Reshaping a nanobody against GlpE

The surface this nanobody covers on the thiosulfate sulfurtransferase GlpE is centered on a helix, where acidic, basic and hydrophobic side chains lie close together. Short stretches of strand and loop border it. All structures and outcomes here are computed predictions, and none comes from a binding experiment.

The target sequence: MIRKQEITTFEFPEGAVIWDVRDTKAYTEAHVKGAVNRPIAEITSDSLTQVAADQPIYILCGGGSKAPRAAELLDGFDASREYVVLMGGTRAARDAGLPLEQGA

The starting nanobody: QVQLQESGGGLVQPGGSLRLSCAASGSISSLLGIGWYRQAPGKQREQVATIYKSGLIDYADSVKGRFTISRDNAKNTVYLQMNSLKPEDTAVYYCNAFWISPSLRLDESWGQGTQVTVSS

Residues are numbered sequentially along each chain, rather than by an antibody scheme. At the start, the binder's three CDR loops all reach the target, and its framework residue Tyr37 hydrogen-bonds to the target's Ser65 and Arg69. Each step applies script-chosen mutations to the binder and compares the result with the template, the best design so far. The template changes only when a variant ranks better.

1. Problem: What does L32Y do in CDR1? Solution: It ranks far worse. Leu32 packs against the target's Glu72 and Leu73, while tyrosine keeps only Glu72. Elsewhere, the binder loses its packing on the target's Ile2 and Thr44. A rigid aromatic ring may fit poorly against this part of the helix.

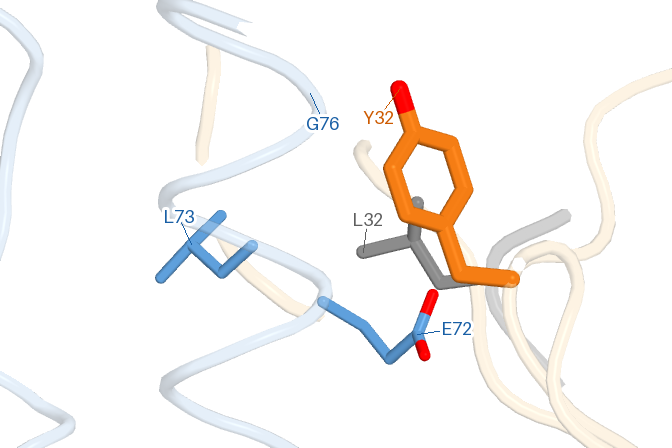
L32Y beside the target's Glu72, Leu73 and Gly76, with the old side chain gray, the new one orange and target residues blue. Dashes in these pictures mark polar contacts in a single prediction; the description keeps to bonds found in a majority of the models.

2. Problem: How does R105A affect CDR3? Solution: The ranking is essentially unchanged, so the template stays. Arg105 rests on the target's Thr44, and alanine has no lasting contact with the target. That packing appears to contribute little.

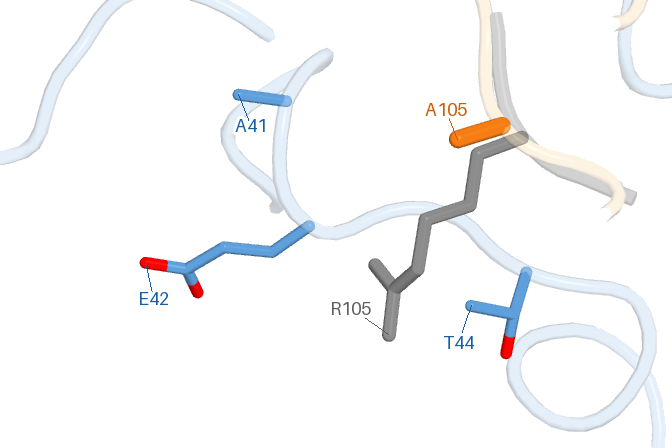
R105A with the target's Ala41, Glu42 and Thr44.

3. Problem: What comes of L56I/E108D, in CDR2 and CDR3? Solution: The pair ranks better and becomes the template. Ile56 packs on the target's Ile2 and Lys4, as leucine does, while the shorter Asp108 only grazes the target's Arg69, giving up glutamate's salt bridge. The binder's Leu104 gains packing on the target's Phe77, and its Ile57 loses a backbone hydrogen bond to Lys4. These contacts do not clearly explain the gain, and this step cannot assign it to either mutation.

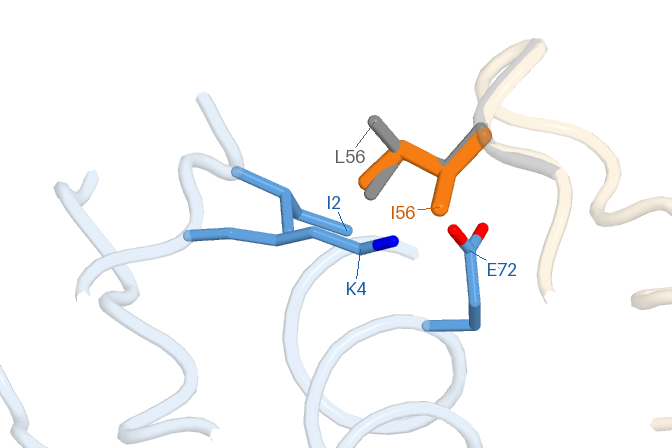
L56I with the target's Ile2, Lys4 and Glu72.

4. Problem: How does Y52K fare in CDR2? Solution: This variant ranks far worse. Tyr52 lies against the target's Pro68 and Glu72, but with lysine the binder cannot be placed reliably. A positive charge near a glutamate sounds attractive, yet a flexible chain probably cannot replace the ring's broad packing surface.

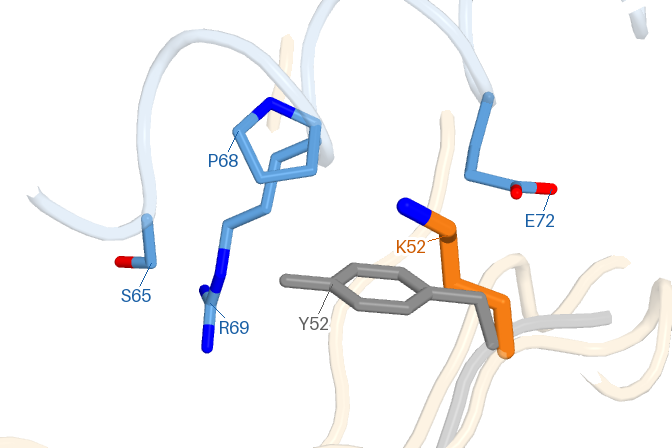
Y52K laid onto the earlier design's pose, with the target's Ser65, Pro68, Arg69 and Glu72.

5. Problem: What does L32Y do on the current template? Solution: Again it ranks far worse. Tyrosine keeps the target's Glu72 and loses Leu73, and the binder's Leu104 leaves the target's Phe77. The Ile57 hydrogen bond to the target's Lys4 returns and Asp108 forms a salt bridge with its Arg69, but these gains evidently do not compensate.

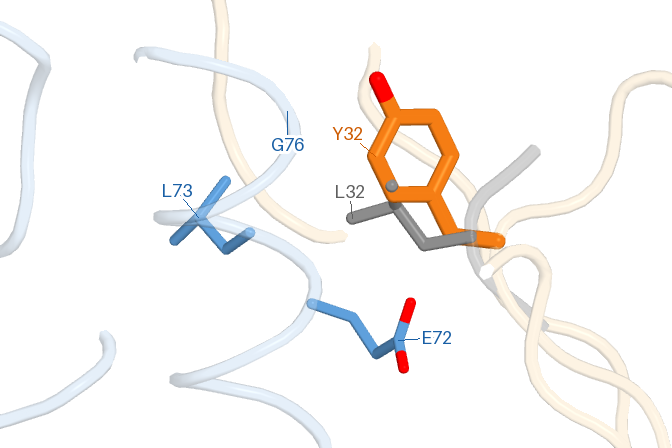
L32Y on the current template, with the target's Glu72, Leu73 and Gly76.

6. Problem: What follows from L104S/R105N in CDR3? Solution: Together they rank far worse. Leu104 packs on the target's Phe77, while Arg105 touches Thr44 and, in this template, hydrogen-bonds to the Ala41 backbone. Their replacements merely brush the target's Ile43 and Ala41. The binder's Ile100 and Leu106 also lose contact with the target's Gly76 and Leu73, respectively. The loop's hydrophobic packing seems to loosen, though neither mutation is tested alone.

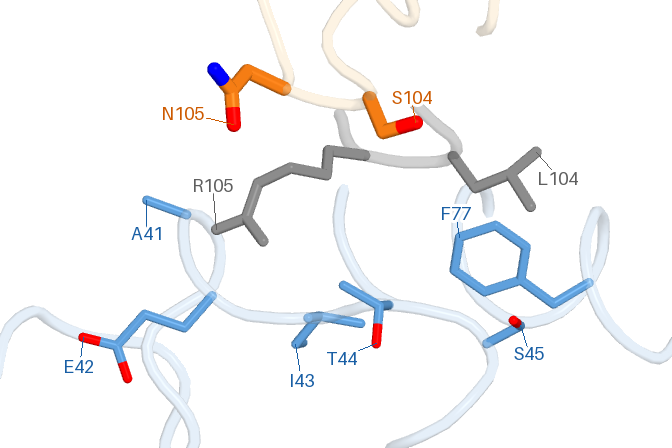
L104S/R105N with the target's Ala41, Ile43, Thr44 and Phe77.

7. Problem: How does S54K/D108S compare, in CDR2 and CDR3? Solution: It ranks far worse than the template. Ser54 hydrogen-bonds to the target's Glu72 through both backbone and side chain, whereas lysine forms a salt bridge with Asp75 instead. Position 108 hardly contacts the target's Arg69 either way, and packing on its Lys4 and Phe77 disappears. Losing the Glu72 bonds is a plausible cause, although the pair leaves the blame uncertain.

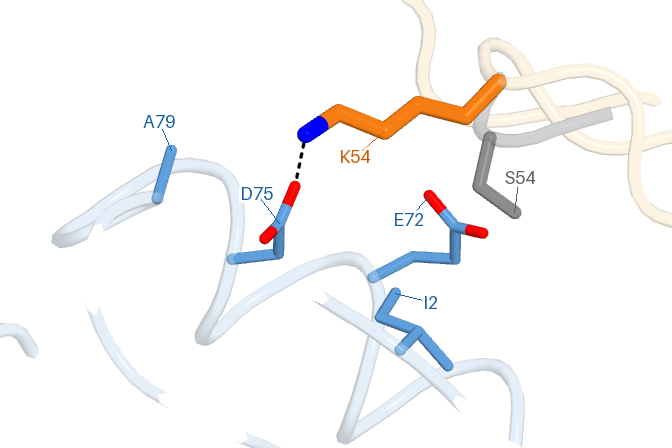
S54K with the target's Ile2, Glu72 and Asp75.

8. Problem: What is the effect of D58L in CDR2? Solution: The design ranks better and is carried forward. Aspartate's salt bridge with the target's Lys4 gives way to leucine packing on Gly64 and Ser65. The binder's Tyr52 gains a hydrogen bond to the Ser65 backbone, Ser54 meets the target's Ile2, and Ile56 shifts from Ile2 to Val85. Leu32 and Leu104 lose the target's Leu73 and Phe77, respectively. Surface salt bridges compete with water, so closer nonpolar packing may be worth more here.

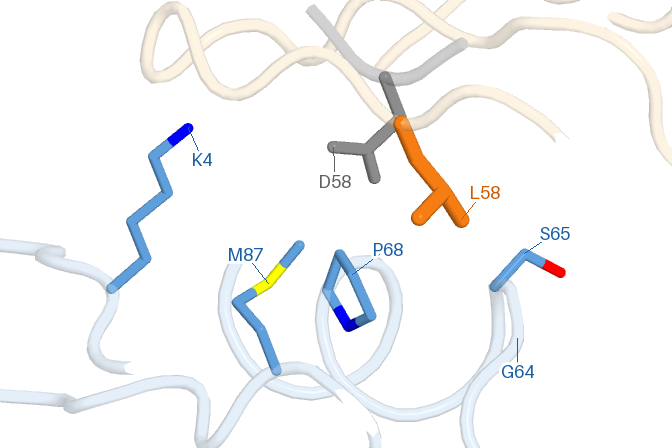
D58L with the target's Lys4, Gly64, Ser65, Pro68 and Met87.

9. Problem: What happens with S54Q? Solution: The result ranks far worse. The binder adopts a different pose, with Gln54 hydrogen-bonding to the backbone of the target's Ala41 and Ile43 in place of serine's contacts with Glu72 and Ile2. Glutamine is also polar, but may be too long to reproduce serine's geometry.

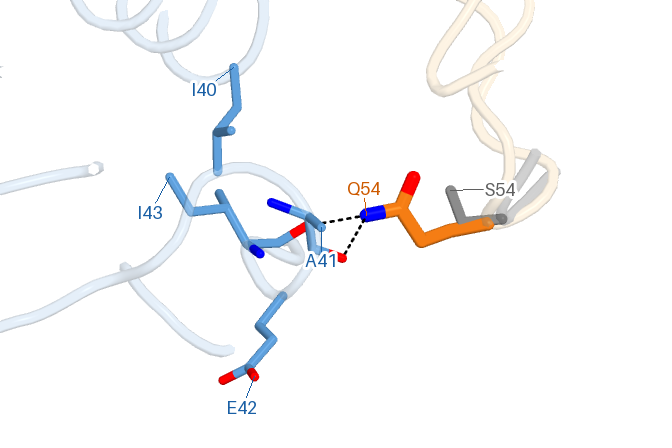
S54Q with the old binder laid onto the new pose, near the target's Ile40, Ala41, Glu42 and Ile43.

10. Problem: Where does Y52W/I56P land? Solution: It ranks far worse. In an altered pose, Trp52 packs on the target's Arg69 and Leu73, giving up tyrosine's contacts with Ser65, Pro68 and Glu72. Pro56 sits on the target's Phe77 rather than Lys4 and Val85. Either the larger ring or proline's constrained backbone could be displacing CDR2.

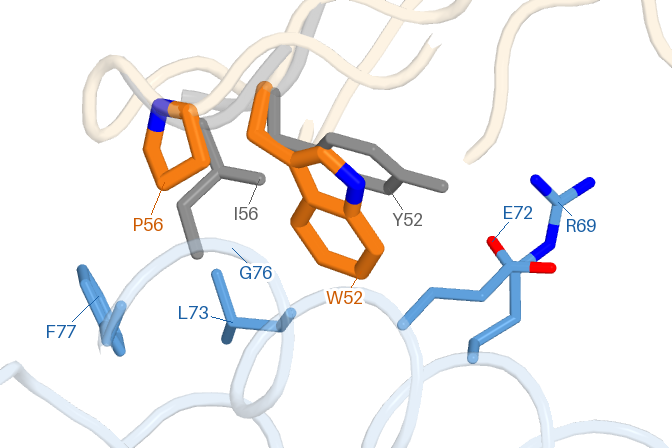
Y52W/I56P with the old binder laid onto the new pose, near the target's Arg69, Glu72, Leu73 and Phe77.

11. Problem: How does S54L perform? Solution: Leucine ranks far worse than serine. It keeps the backbone hydrogen bond to the target's Glu72 and packs on Ile2, Glu72 and Asp75, while the binder's Ile56 adds the target's Pro68. The side-chain hydrogen bond is gone, however. Pressing a nonpolar group against acidic residues probably costs more than the extra packing returns.

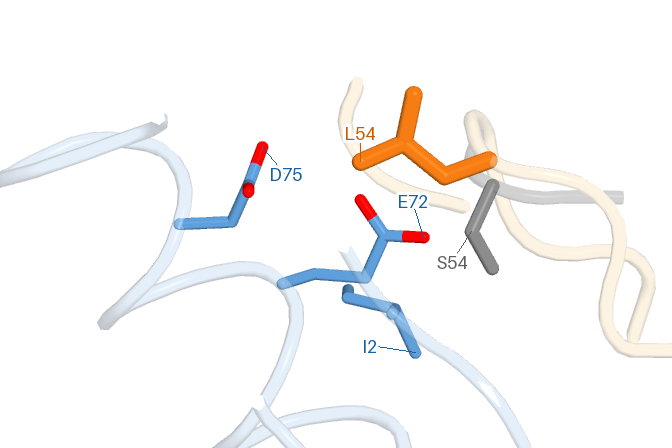
S54L with the target's Ile2, Glu72 and Asp75.

12. Problem: What does K53G do to CDR2? Solution: It ranks worse. Lysine and glycine both make only glancing contact with the target's Glu72, so the contacts offer no explanation. Glycine may make the loop too flexible, or the positive charge may help at a distance.

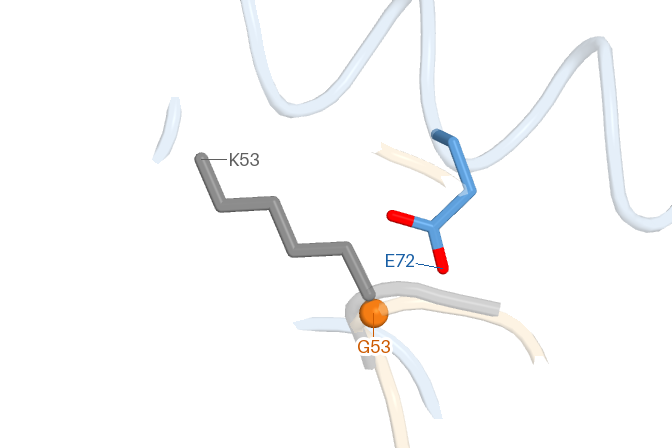
K53G with the target's Glu72.

13. Problem: What is the outcome of L32N/Y52N? Solution: The double mutant ranks far worse. In the template, Leu32 packs on the target's Glu72, and Tyr52 spans Ser65, Pro68, Arg69 and Glu72. With asparagines in their place, no dependable pose emerges. This echoes the loss of the ring in step 4, although L32N may contribute too.

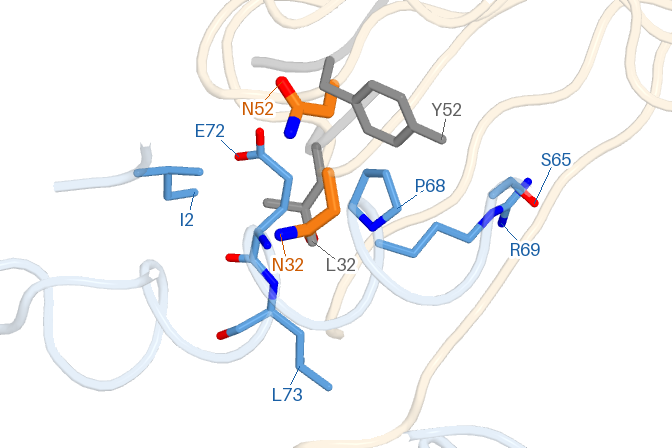
L32N/Y52N laid onto the earlier design's pose, with the target's Ser65, Pro68, Arg69 and Glu72.

14. Problem: How does CDR3 respond to N96H/R105P? Solution: The variant ranks worse. Asn96 hydrogen-bonds to the target's Arg69, which histidine scarcely reaches. Position 105 only skims the target's Ala41 before and after. The binder's Tyr37 and Tyr52 also lose their hydrogen bonds to the target's Ser65. A disturbed polar network could be responsible, as could proline's effect on the loop.

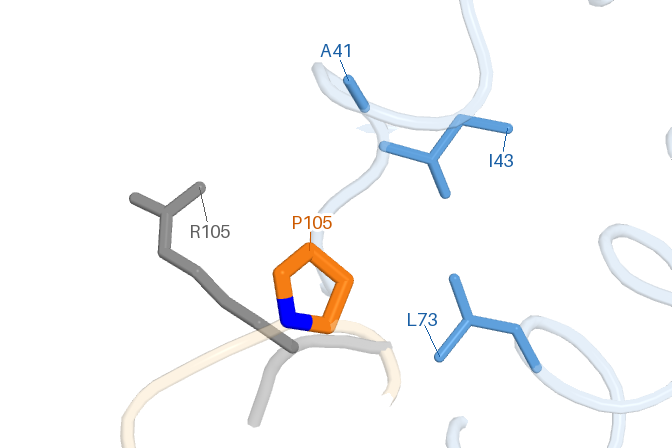
R105P with the target's Ala41, Ile43 and Leu73.

15. Problem: What does I56L, a return to the starting residue, do? Solution: The reversal ranks worse. Isoleucine packs on the target's Lys4 and Val85, while leucine keeps only Lys4, although the binder's Leu32 regains the target's Leu73. Branching closer to the backbone seems to suit these strands. It also suggests that L56I helps in step 3, though the background differs.

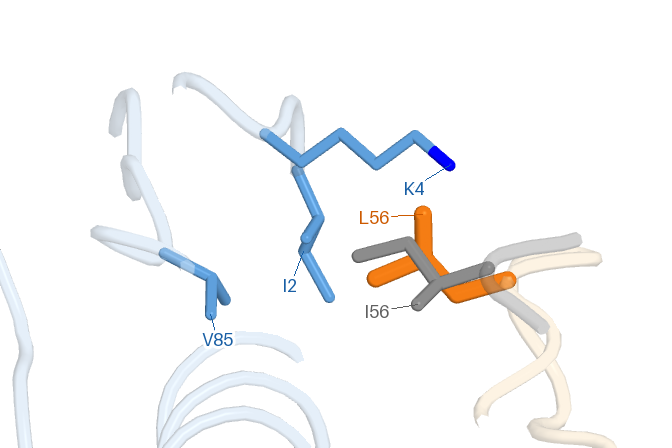
I56L with the target's Ile2, Lys4 and Val85.

16. Problem: What does L32R bring to CDR1? Solution: Arginine ranks better, giving a new template. It preserves the packing on the target's Glu72 and adds salt bridges to Glu72 and Asp75. The binder's Ile56 gains the target's Met87, and its Phe98 gains Glu72. Meanwhile, Tyr37 loses its hydrogen bonds to the target's Ser65 and Arg69, and Tyr52 its bond to Ser65. A long, flexible, positive side chain appears well matched to these acids, which sit one helical turn apart.

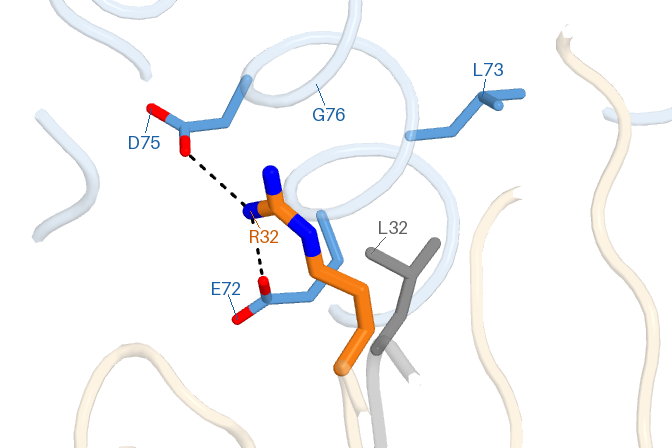
L32R with the target's Glu72, Leu73, Asp75 and Gly76.

17. Problem: How does R32Y compare? Solution: Tyrosine ranks worse. It still packs on the target's Glu72, but the salt bridges to Glu72 and Asp75 vanish. This supports the inference that arginine's advantage lies in its charge rather than its size.

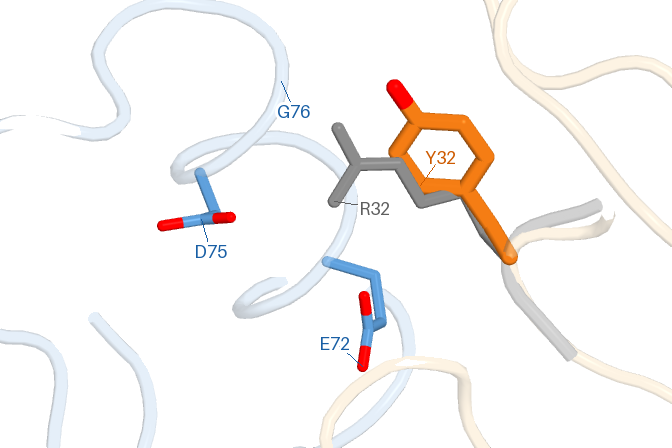
R32Y with the target's Glu72, Asp75 and Gly76.

18. Problem: What does L106Q do in CDR3? Solution: The mutation ranks far worse. Leu106 packs on the target's Arg69 and Leu73, and glutamine exchanges that for a hydrogen bond to Arg69. The new bond probably cannot make up for the lost hydrophobic contact.

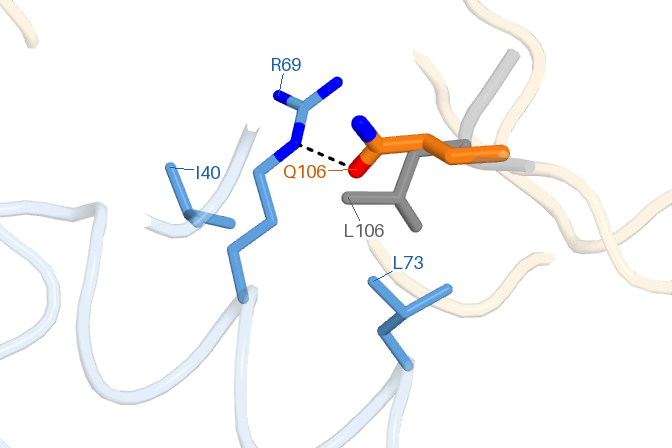
L106Q with the target's Ile40, Arg69 and Leu73.

19. Problem: What is the effect of K53R? Solution: It ranks about level with the template, which is kept. Like lysine, arginine makes little contact with the target's Glu72. Taken with step 12, this fits a role for either positive charge or a backbone less flexible than glycine's.

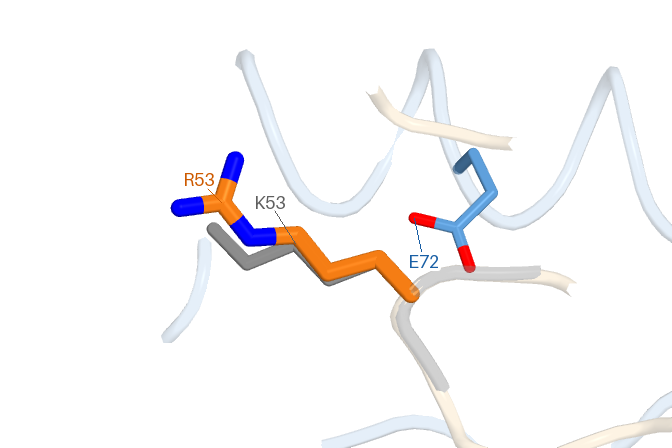
K53R with the target's Glu72.

The best design overall comes from step 16 and carries L32R/L56I/D58L/E108D. It ranks far better than the starting nanobody, and its interface is predicted with confidence.

Its sequence: QVQLQESGGGLVQPGGSLRLSCAASGSISSLRGIGWYRQAPGKQREQVATIYKSGIILYADSVKGRFTISRDNAKNTVYLQMNSLKPEDTAVYYCNAFWISPSLRLDDSWGQGTQVTVSS

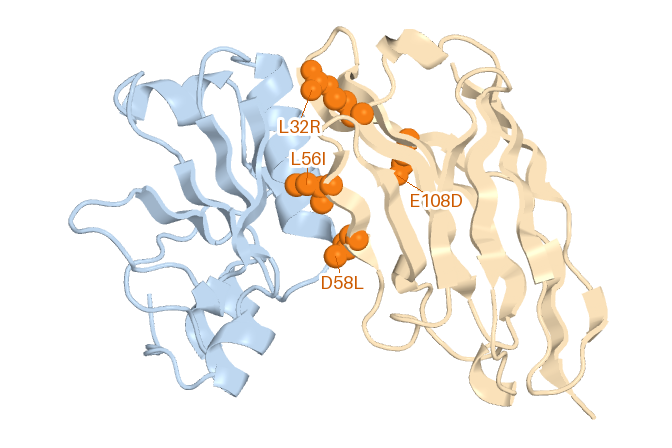
The whole final complex, with the target pale blue, the binder pale orange and the side chains that differ from the start as orange spheres.

So what does GlpE want from a binder? The predictions favor an interface built around the target's Glu72. At binder position 32, they favor arginine, which pairs with Glu72 and Asp75. At 52 they favor tyrosine, lying across the target's Pro68, Arg69 and Glu72, and at 54 a small serine that hydrogen-bonds to Glu72. Position 53 accepts lysine or arginine.

Around that center, the predictions favor hydrophobic packing. The binder's Ile56 covers the target's Lys4, Val85 and Met87, Leu58 rests on Gly64 and Ser65, and Leu106 lies on Arg69 and Leu73. The binder's Phe98 and Ile100 also pack along the helix, though neither is varied. Asp108 forms a salt bridge with the target's Arg69 in the final model, but its own contribution is never isolated.

The predictions argue against tyrosine at binder position 32, replacing the tyrosine at 52, glycine at 53, larger side chains at 54 and polar glutamine at 106. They also caution against valuing a salt bridge for its own sake: the design ranks better on gaining that kind of contact at position 32, and also on trading it for packing at 58.